# Mutating an antibody Fv against beta-L-arabinobiosidase

The target is beta-L-arabinobiosidase (hypBA2) from Bifidobacterium longum subsp. longum.

Target sequence: TNVDSASKSTTNVAKDADVTGTTYAEKDTNYPAKNAVDGKTVMESFWGTKGSENKTDTLNIKFKDGKQKIDDIRLYFYQSSSSQTISGYAEPANYKLEYQKDDGTWAPIADQVRTPNYAGANYNRIQFTPVETTTIRVTFTPQAGMAVGVKEIEAYNT

Starting binder, with each chain numbered sequentially: VH: QVQLVQSGAEVKKPGASVKVSCKAFGYTFTGHYLHWVRQAPGQGLEWVGWINPNSGGTNYAQKFQGRVTMTRDTSISTAYMELSRLRSDDTAVYYCARVRWGYDAFDIWGQGTMVTVSS VL: DIQMTQSPSSVSASVGDRVTIACRASQSISSYLNWYQQRPGKAPQLLIYAASSLQSGVPSRFSGSGSGTDFTLTINSLQPEDFATYYCQQSYYTPWTFGGGTKLEIK

Folding the sequences together gives this model.
């Protein structure tokens, strides 16, 4: 079977994605959703949910170049530390990863291998059976008393 | 073989506490959340809560908040659920169950522990 | 909390029949809907996850469909071992909640 090796690249297709539809994008102007797709994993460039009254918040990622084949997502979380001026953030208690099907409905991404299995404090790699989609979303359940900060989400075809 | 093995049946009086254990075999204990689900005789299934065995973090259904404590001992791959101030309507089979990542489904269940609360 | 309404509460059927069981969520749960089979005196066993995906080792006569709020479990060509109670369960929002169950009985 001819696997198209030209479609396997180091290109992050989530970079500069349209984040419209993110549930808490506009209530924290210092930590807007676009920070999660700007290509930066530094501490001060993250989407933050502090102040949200939602039980969960969803980061919505519509790829700028339309439909993409992906099999590898990377999530980078912000954590507050005792030495930081930005407090109240920790990795989520849970995250749900979905893709949008051609008919507009959402499905969980199949056959996920997560490294680590739980939401890791910093870097998380999720490998899965390839999907072709225009849009992914990630729904986060915060730890009790904490908010979720997403430094970056990346998507690849590896 | 992947399995969850629970402690034996308990009979308690109203006002007492019970602690049920759930020992994991055949997989990395800290790699999957464990949930507790109960079933009163002849009734349906009711979610009690979860524990993250890696961090110890918990999430309890509101109905049990203040009466339930979930803990674990990673050195022996064992989770615990303690329910205090028992009432007759806490009589149920208590199950532990493992969650499979990505789908958030209970793919492995313990055999259940019957807890009977009677005067 | 998400209410899961399961119907019917019981159904009487014969070996070889086709049975459908419905499950409705009080608000959208995407496709985070699971189905379990419970035989008398036993722990539940996972049949279907993510609305329509068949758990490993489960016979192909079981299938699931739906998304959003309305879901269906279908059992084609019932076998003697299929007479049990079936539960749907949502895992989208905490607290995770179950339907009331459907008892499938021999006619």
């Amino acid at each position: 079977t001819n696997v198209d090796s030209a479609s396997k690249s180091t290109t992050n297709v989530a970079k500069d994605a349209d984040v419209t539809g993110t549930t808490y994008a506009e209530k924290d102007t210092n930590y807007p959703a676009k920070n999660a797709v700007d290509g930066k994993t530094v501490m001060e460039s993250f989407w933050g949910t502090k102040g949200s009254e939602n039980k969960t918040d969803t980061l919505n990622i519509k790829f700028k170049d339309g439909k993409q084949k992906i099999d590898d997502i990377r999530l980078y979380f912000y954590q507050s530390s005792s030495s930081q001026t930005i407090s109240g953030y920790a990795e989520p208690a849970n995250y749900k990863l979905e893709y949008q099907k051609d008919d507009g409905t959402w499905a969980p991404i199949a056959d996920q291998v997560r490294t680590p299995n739980y939401a890791g404090a910093n870097y998380n790699r999720i490998q899965f059976t390839p999907v072709e989609t225009t849009t992914i979303r990630v729904t986060f359940t915060p730890q009790a008393g904490m908010a979720v900060g997403v430094k970056e989400i990346e998507a690849y075809n590896t | 073989q992947v399995q969850l093995v629970q402690s034996g049946a308990e009979v308690k009086k109203p006002g007492a506490s019970v602690k049920v254990s759930c020992k994991a075999f055949g997989y990395t204990f800290t790699g999957h959340y464990l949930h507790w689900v109960r079933q009163a005789p002849g009734q349906g299934l009711e979610w009690v809560g979860w524990i993250n065995p890696n961090s110890g973090g918990t999430n309890y259904a509101q109905k049990f908040q203040g009466r339930v404590t979930m803990t674990r001992d990673t050195s022996i791959s064992t989770a615990y659920m303690e329910l205090s101030r028992l009432r007759s309507d806490d009589t149920a089979v208590y199950y532990c169950a493992r969650v499979r990542w990505g789908y958030d489904a209970f793919d492995i269940w313990g055999q259940g522990t019957m807890v009977t609360v009677s005067s | 909390d998400i209410q899961m309404t399961q119907s019917p509460s019981s159904v009487s059927a014969s070996v070889g029949d086709r049975v459908t069981i419905a499950c409705r969520a009080s608000q959208s749960i995407s496709s985070y809907l699971n189905w379990y089979q419970q035989r008398p005196g036993k722990a539940p066993q996972l049949l279907i996850y993510a609305a329509s995906s068949l758990q490993s080792g489960v016979p192909s006569r079981f299938s699931g469909s739906g998304s959003g709020t309305d879901f269906t479990l279908t059992i084609n060509s019932l076998q003697p071992e299929d007479f049990a109670t079936y539960y749907c369960q949502q895992s989208y929002y905490t607290p995770w909640t179950f339907g009331g169950g459907t008892k499938l009985e021999i006619k």

All structures and binding effects here are predicted by computation, not measured.

## Light Y92 to W and T94 to Y

Light Y92 rests against target K96, and light T94 grazes K55. Does changing Y to W at position 92 and T to Y at position 94 strengthen predicted binding?

Yes, it does, and this mutant becomes the parent sequence. W92 covers target K96, E98 and T139, while Y94 meets T141. The larger rings probably bury more of these strands, though their contributions cannot be separated.

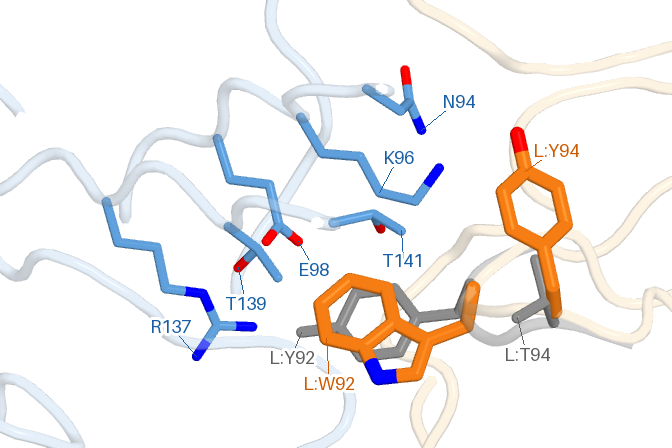
Light Y92 to W and T94 to Y near target K96, E98, T139 and T141, with old side chains gray, new ones orange and target residues blue. Dashes in these pictures mark polar contacts in a single prediction; the text goes by what most predictions agree on, which may be fewer bonds.

## Heavy G57 to D; light W92 to Y and Y94 to R

Heavy G57 has no lasting contact, whereas light W92 and Y94 lie on the target strands. Would G to D at position 57, W to Y at 92 and Y to R at 94 compromise the binder's hold?

Yes, the predicted loss is large. No reliable pose emerges, so contacts cannot explain it.

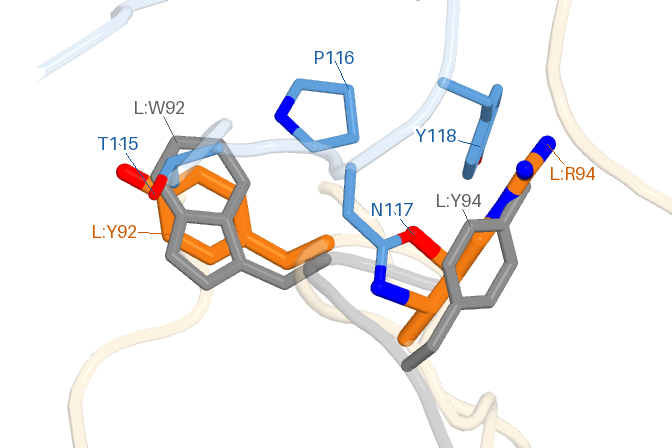
Light W92 to Y and Y94 to R near target N117 and Y118, with the parent overlaid on the new pose.

## Heavy G57 to D; light W92 to Y and W96 to Y

Of these residues, only light W92 steadily touches the target. Is G to D at heavy position 57, with W to Y at light positions 92 and 96, a gain or a loss?

The prediction is a large loss. Light Y96 hydrogen-bonds to target N94 and K96, but light Y92 keeps only K96, giving up E98 and T139. The lost packing may outweigh the new bonds.

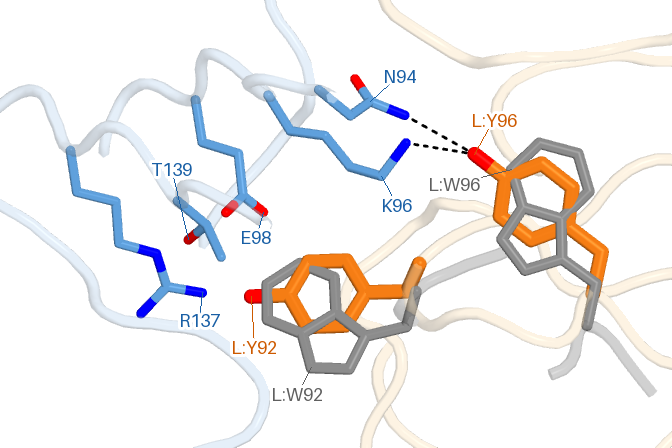
Light W92 to Y and W96 to Y near target N94, K96 and E98.

## Heavy T30 to L, W101 to H and D104 to Q

Heavy T30 grazes target Y118, W101 lies against N117 and Y118, and D104 hydrogen-bonds to N94 and pairs with K96. How does a mutant with T to L at position 30, W to H at 101 and D to Q at 104 compare with the parent sequence?

It is predicted to bind far more weakly. The pose changes, with heavy Q104 reaching target K50, G88 and G145. Losing the salt bridge may remove an anchor.

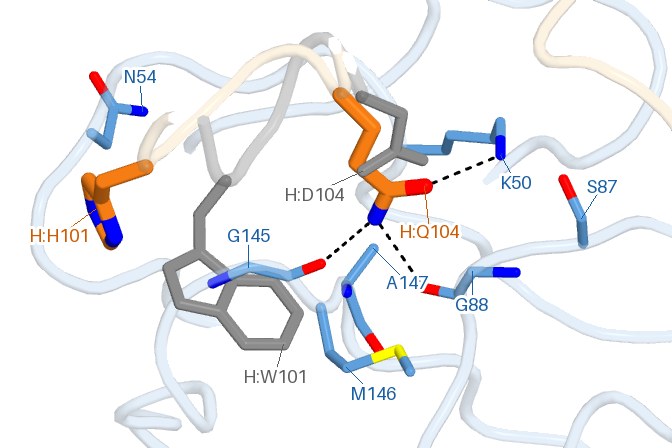
Heavy D104 to Q and W101 to H near target K50, G88 and G145, with the parent overlaid on the new pose.

## Heavy W50 to M and Y103 to K; light Y32 to Q

Heavy W50 touches target A93, heavy Y103 meets P108, A110 and the D111 backbone, and light Y32 covers K96, E98 and P108. Are W to M at position 50, Y to K at 103 and Y to Q at 32 likely to strengthen binding?

No, predicted binding weakens greatly, and the pose is uncertain. Removing three rings plausibly strips away packing, but none can be blamed individually.

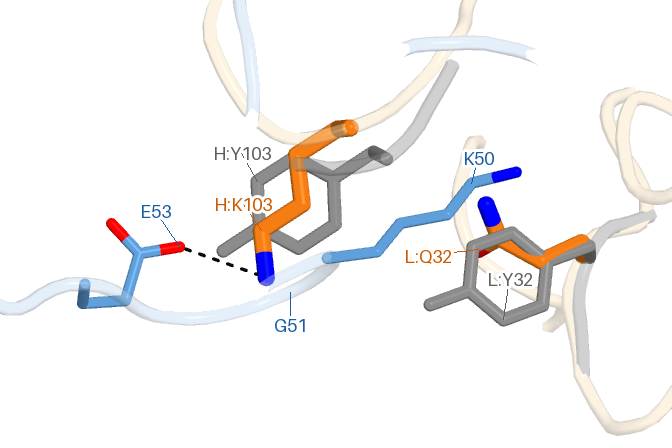
Heavy Y103 to K and light Y32 to Q near target K50 and E53, with the parent overlaid on the new pose.

## Heavy G57 to Y; light W92 to Y and Y94 to T

This mutant changes G to Y at position 57, a heavy residue without steady contact, and reverses both light mutations on the target strands: W to Y at 92 and Y to T at 94. Which way, if any, does predicted binding move?

Downward. Heavy Y57 reaches target A93, Q143 and the A144 backbone, and light Y92 hydrogen-bonds to R137. These contacts apparently cannot replace the packing of light W92 and Y94.

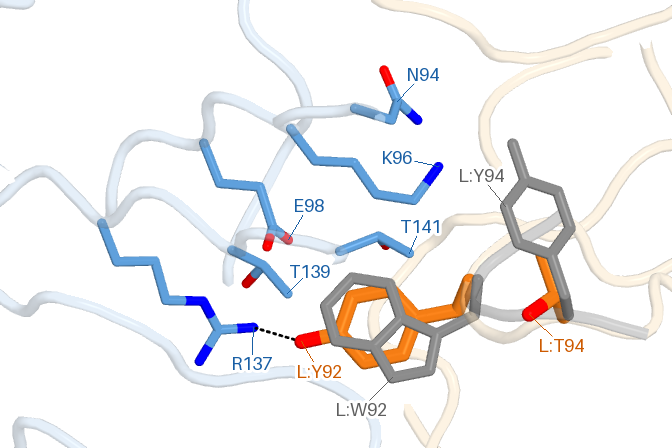
Light W92 to Y and Y94 to T near target K96, R137 and T141.

## Heavy G57 to D; light Q27 to E, S53 to R and W96 to Y

None of these residues steadily contacts the target. Does G to D at heavy position 57, with light Q to E at 27, S to R at 53 and W to Y at 96, strengthen predicted binding?

Yes, slightly, and all four carry forward. Light R53 forms a salt bridge with target D111, a plausible source of the gain, while the others make little or no contact. Since heavy D57 and light Y96 are tolerated here, their earlier poor showing probably reflects losing light W92.

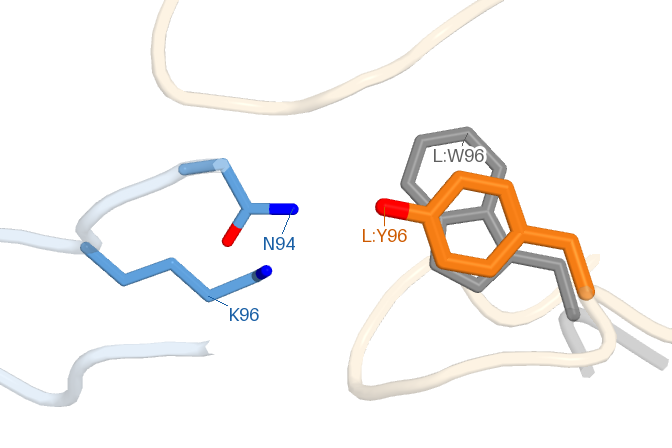
Light W96 to Y near target N94 and K96.

## Heavy R100 to P; light Y96 to W

Heavy R100 lacks a steady contact, and light Y96 brushes target N94 and K96. Would R to P at position 100 and Y to W at 96 compromise the hold?

Unlikely; the predicted hold is about the same, and the parent sequence stays. Neither new residue engages the target. The pose shifts, and light-chain contacts gained at target W106 and P108 may offset heavy-chain losses at A93 and Y118.

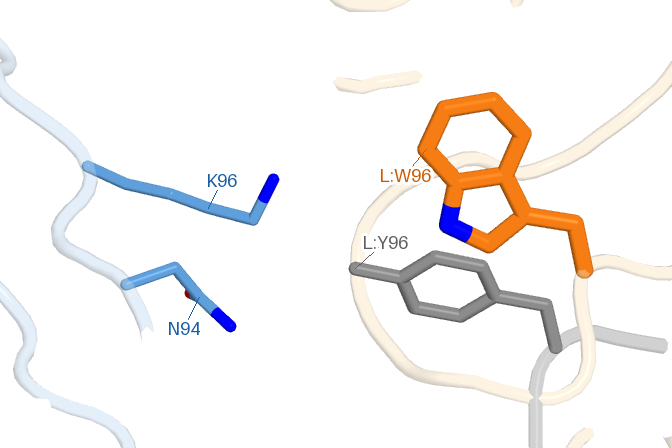
Light Y96 to W near target N94 and K96.

## Heavy Y33 to F

Heavy Y33 hydrogen-bonds to the backbone of target A93. Is Y to F at position 33 a gain or a loss?

Seemingly neither; the prediction is a wash, and the mutation is not kept. Lacking the hydroxyl, F33 only skims target A93 and Y118, suggesting that the bond adds little.

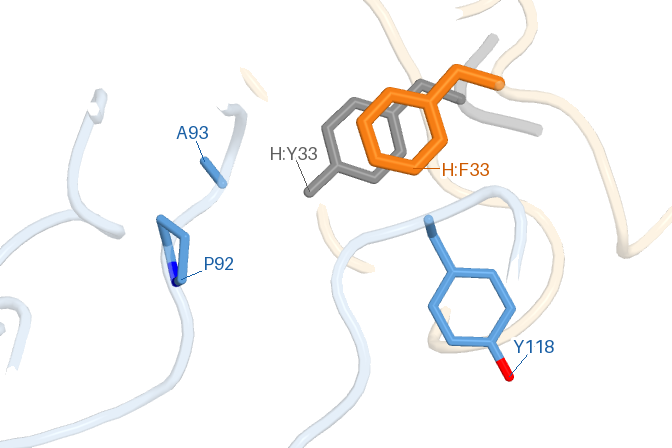
Heavy Y33 to F near target P92, A93 and Y118.

## Light S30 to R

Light S30 hydrogen-bonds to target E98. How does the mutant with S to R at position 30 bind compared with the parent sequence?

Far more weakly, by prediction, and without a dependable pose. Arginine could complement glutamate's charge but may be too bulky here; no contacts are available to confirm this.

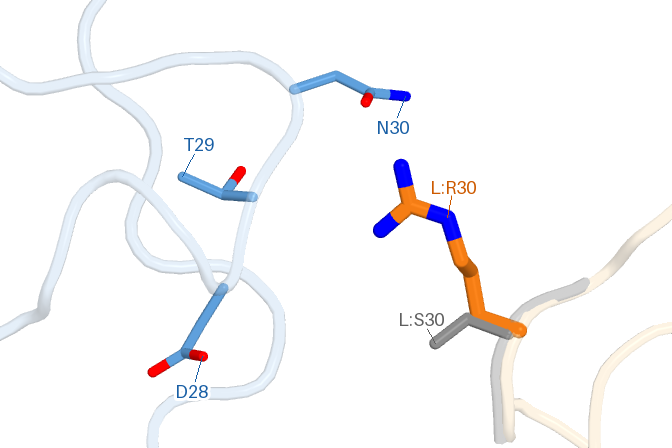
Light S30 to R near target D28, T29 and N30, with the parent overlaid on the new pose.

## Heavy H32 to Y, W101 to H and G102 to A

Heavy H32 grazes target N117, W101 rests on N117 and Y118, and G102 brushes K96, Q112 and R114. Are H to Y at position 32, W to H at 101 and G to A at 102 likely to strengthen binding?

Yes, predicted binding improves, and this becomes the parent sequence. Heavy Y32 settles against target N117, H101 keeps both contacts, and A102 meets Q112, whose backbone now bonds to heavy Y103. Together they probably fit these target loops more closely.

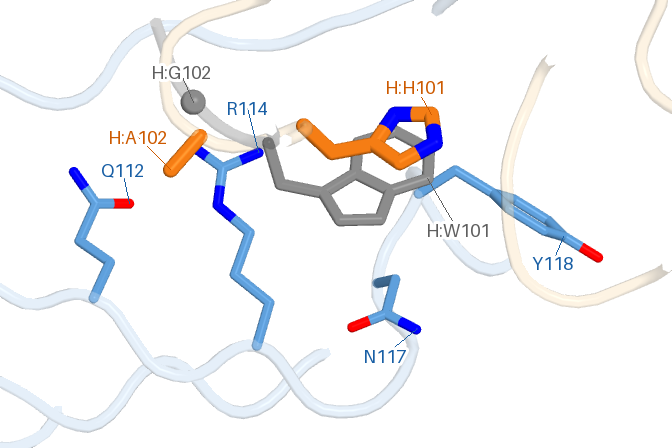
Heavy W101 to H and G102 to A near target Q112, R114, N117 and Y118.

## Heavy D57 to N

Heavy D57 just reaches target Q143. In what direction, if any, would D to N at position 57 move binding?

Downward, in the prediction. N57 hydrogen-bonds to target Q143, but heavy H101 loses its packing on N117 and Y118, and heavy Y103 its bond to D111. These losses may outweigh the contacts gained here and elsewhere.

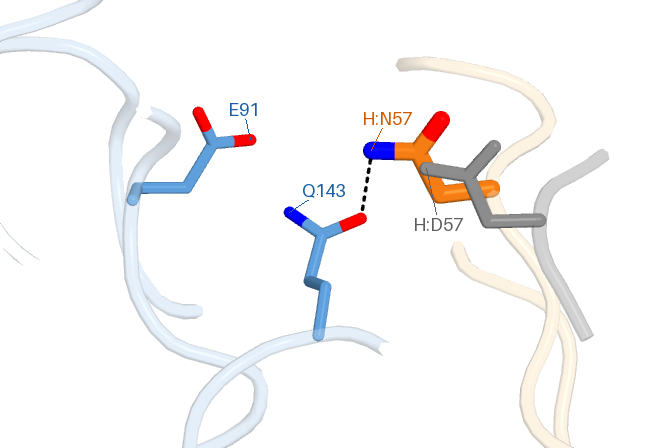
Heavy D57 to N near target E91 and Q143.

## Heavy V99 to I

Heavy V99 makes no lasting target contact. Does V to I at position 99 strengthen binding?

No, predicted binding stays about the same, and valine remains. I99 also stays off the target, so its extra carbon probably adds little.

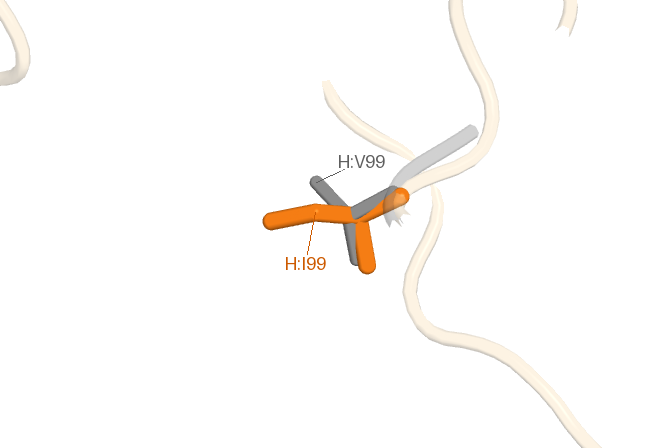
Heavy V99 to I, with no target residue close enough to draw.

## Heavy T30 to L

Heavy T30 now hydrogen-bonds through its backbone to target Y118. Would T to L at position 30 compromise the hold?

Unlikely; the modelled hold scarcely changes, and threonine stays. L30 keeps the bond, which needs no particular side chain. With heavy H101 also tolerated, D to Q at heavy position 104 becomes the likeliest cause of that earlier triple mutant's loss.

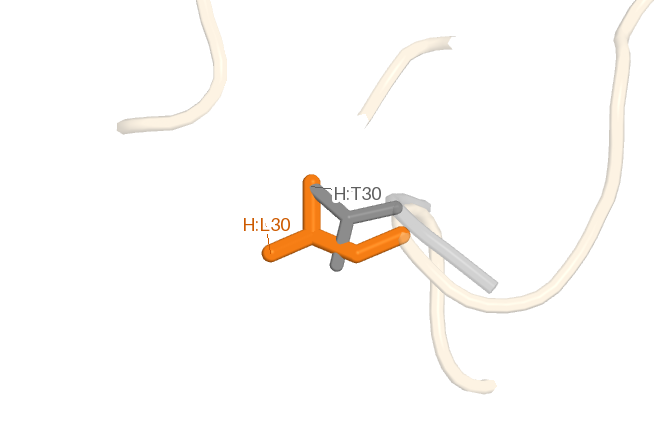
Heavy T30 to L, with no target residue close enough to draw.

## Heavy Y33 to F, beside Y32

In the current parent sequence, heavy Y33 lies against target Y118 instead of bonding to A93. Is Y to F at position 33 a gain or a loss here?

Seemingly a slight predicted gain, and it is kept. F33 retains the contact with target Y118. Ring packing needs no hydroxyl, which may explain why a previously neutral mutation helps among changed neighbors.

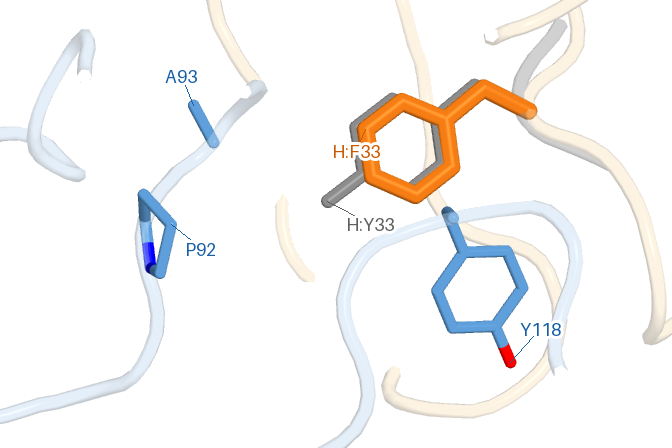
Heavy Y33 to F near target P92, A93 and Y118.

## The final design and what the target favors

This last mutant is the best overall, with far better predicted binding than the start and a confidently modelled interface.

Final sequence: VH: QVQLVQSGAEVKKPGASVKVSCKAFGYTFTGYFLHWVRQAPGQGLEWVGWINPNSGDTNYAQKFQGRVTMTRDTSISTAYMELSRLRSDDTAVYYCARVRHAYDAFDIWGQGTMVTVSS VL: DIQMTQSPSSVSASVGDRVTIACRASESISSYLNWYQQRPGKAPQLLIYAASRLQSGVPSRFSGSGSGTDFTLTINSLQPEDFATYYCQQSWYYPYTFGGGTKLEIK

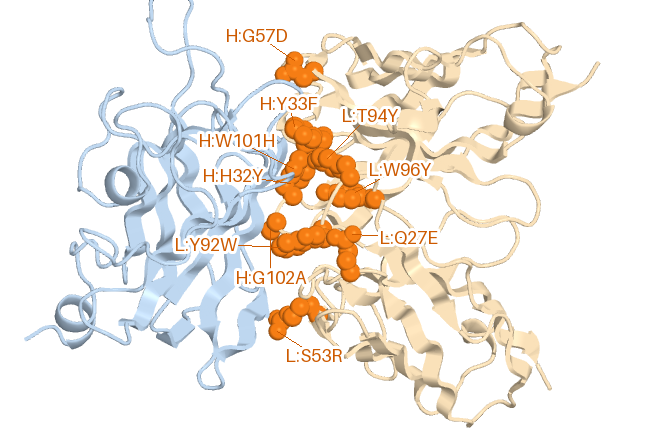
The final complex, with the target pale blue, the binder pale orange and mutated side chains as orange spheres.

The predictions favor broad aromatic side chains over the target strands: light Y32 on K96, E98 and P108, light W92 on K96 and T139, and light Y93 and Y94 on T141. Small, polar light S30 suits target E98.

Along the target loops, they favor heavy Y32, F33 and H101 around N117 and Y118, compact heavy A102 against Q112, and heavy Y103 bonding to the backbone of I109, D111 and Q112. Positive light R53 complements target D111. Most of these preferences are inferred from grouped mutations.

The predictions argue against arginine at light 30, asparagine at heavy 57, stripping away interface rings and, less directly, shrinking light W92 or neutralizing heavy D104. They give no reason to trade established packing for an extra hydrogen bond.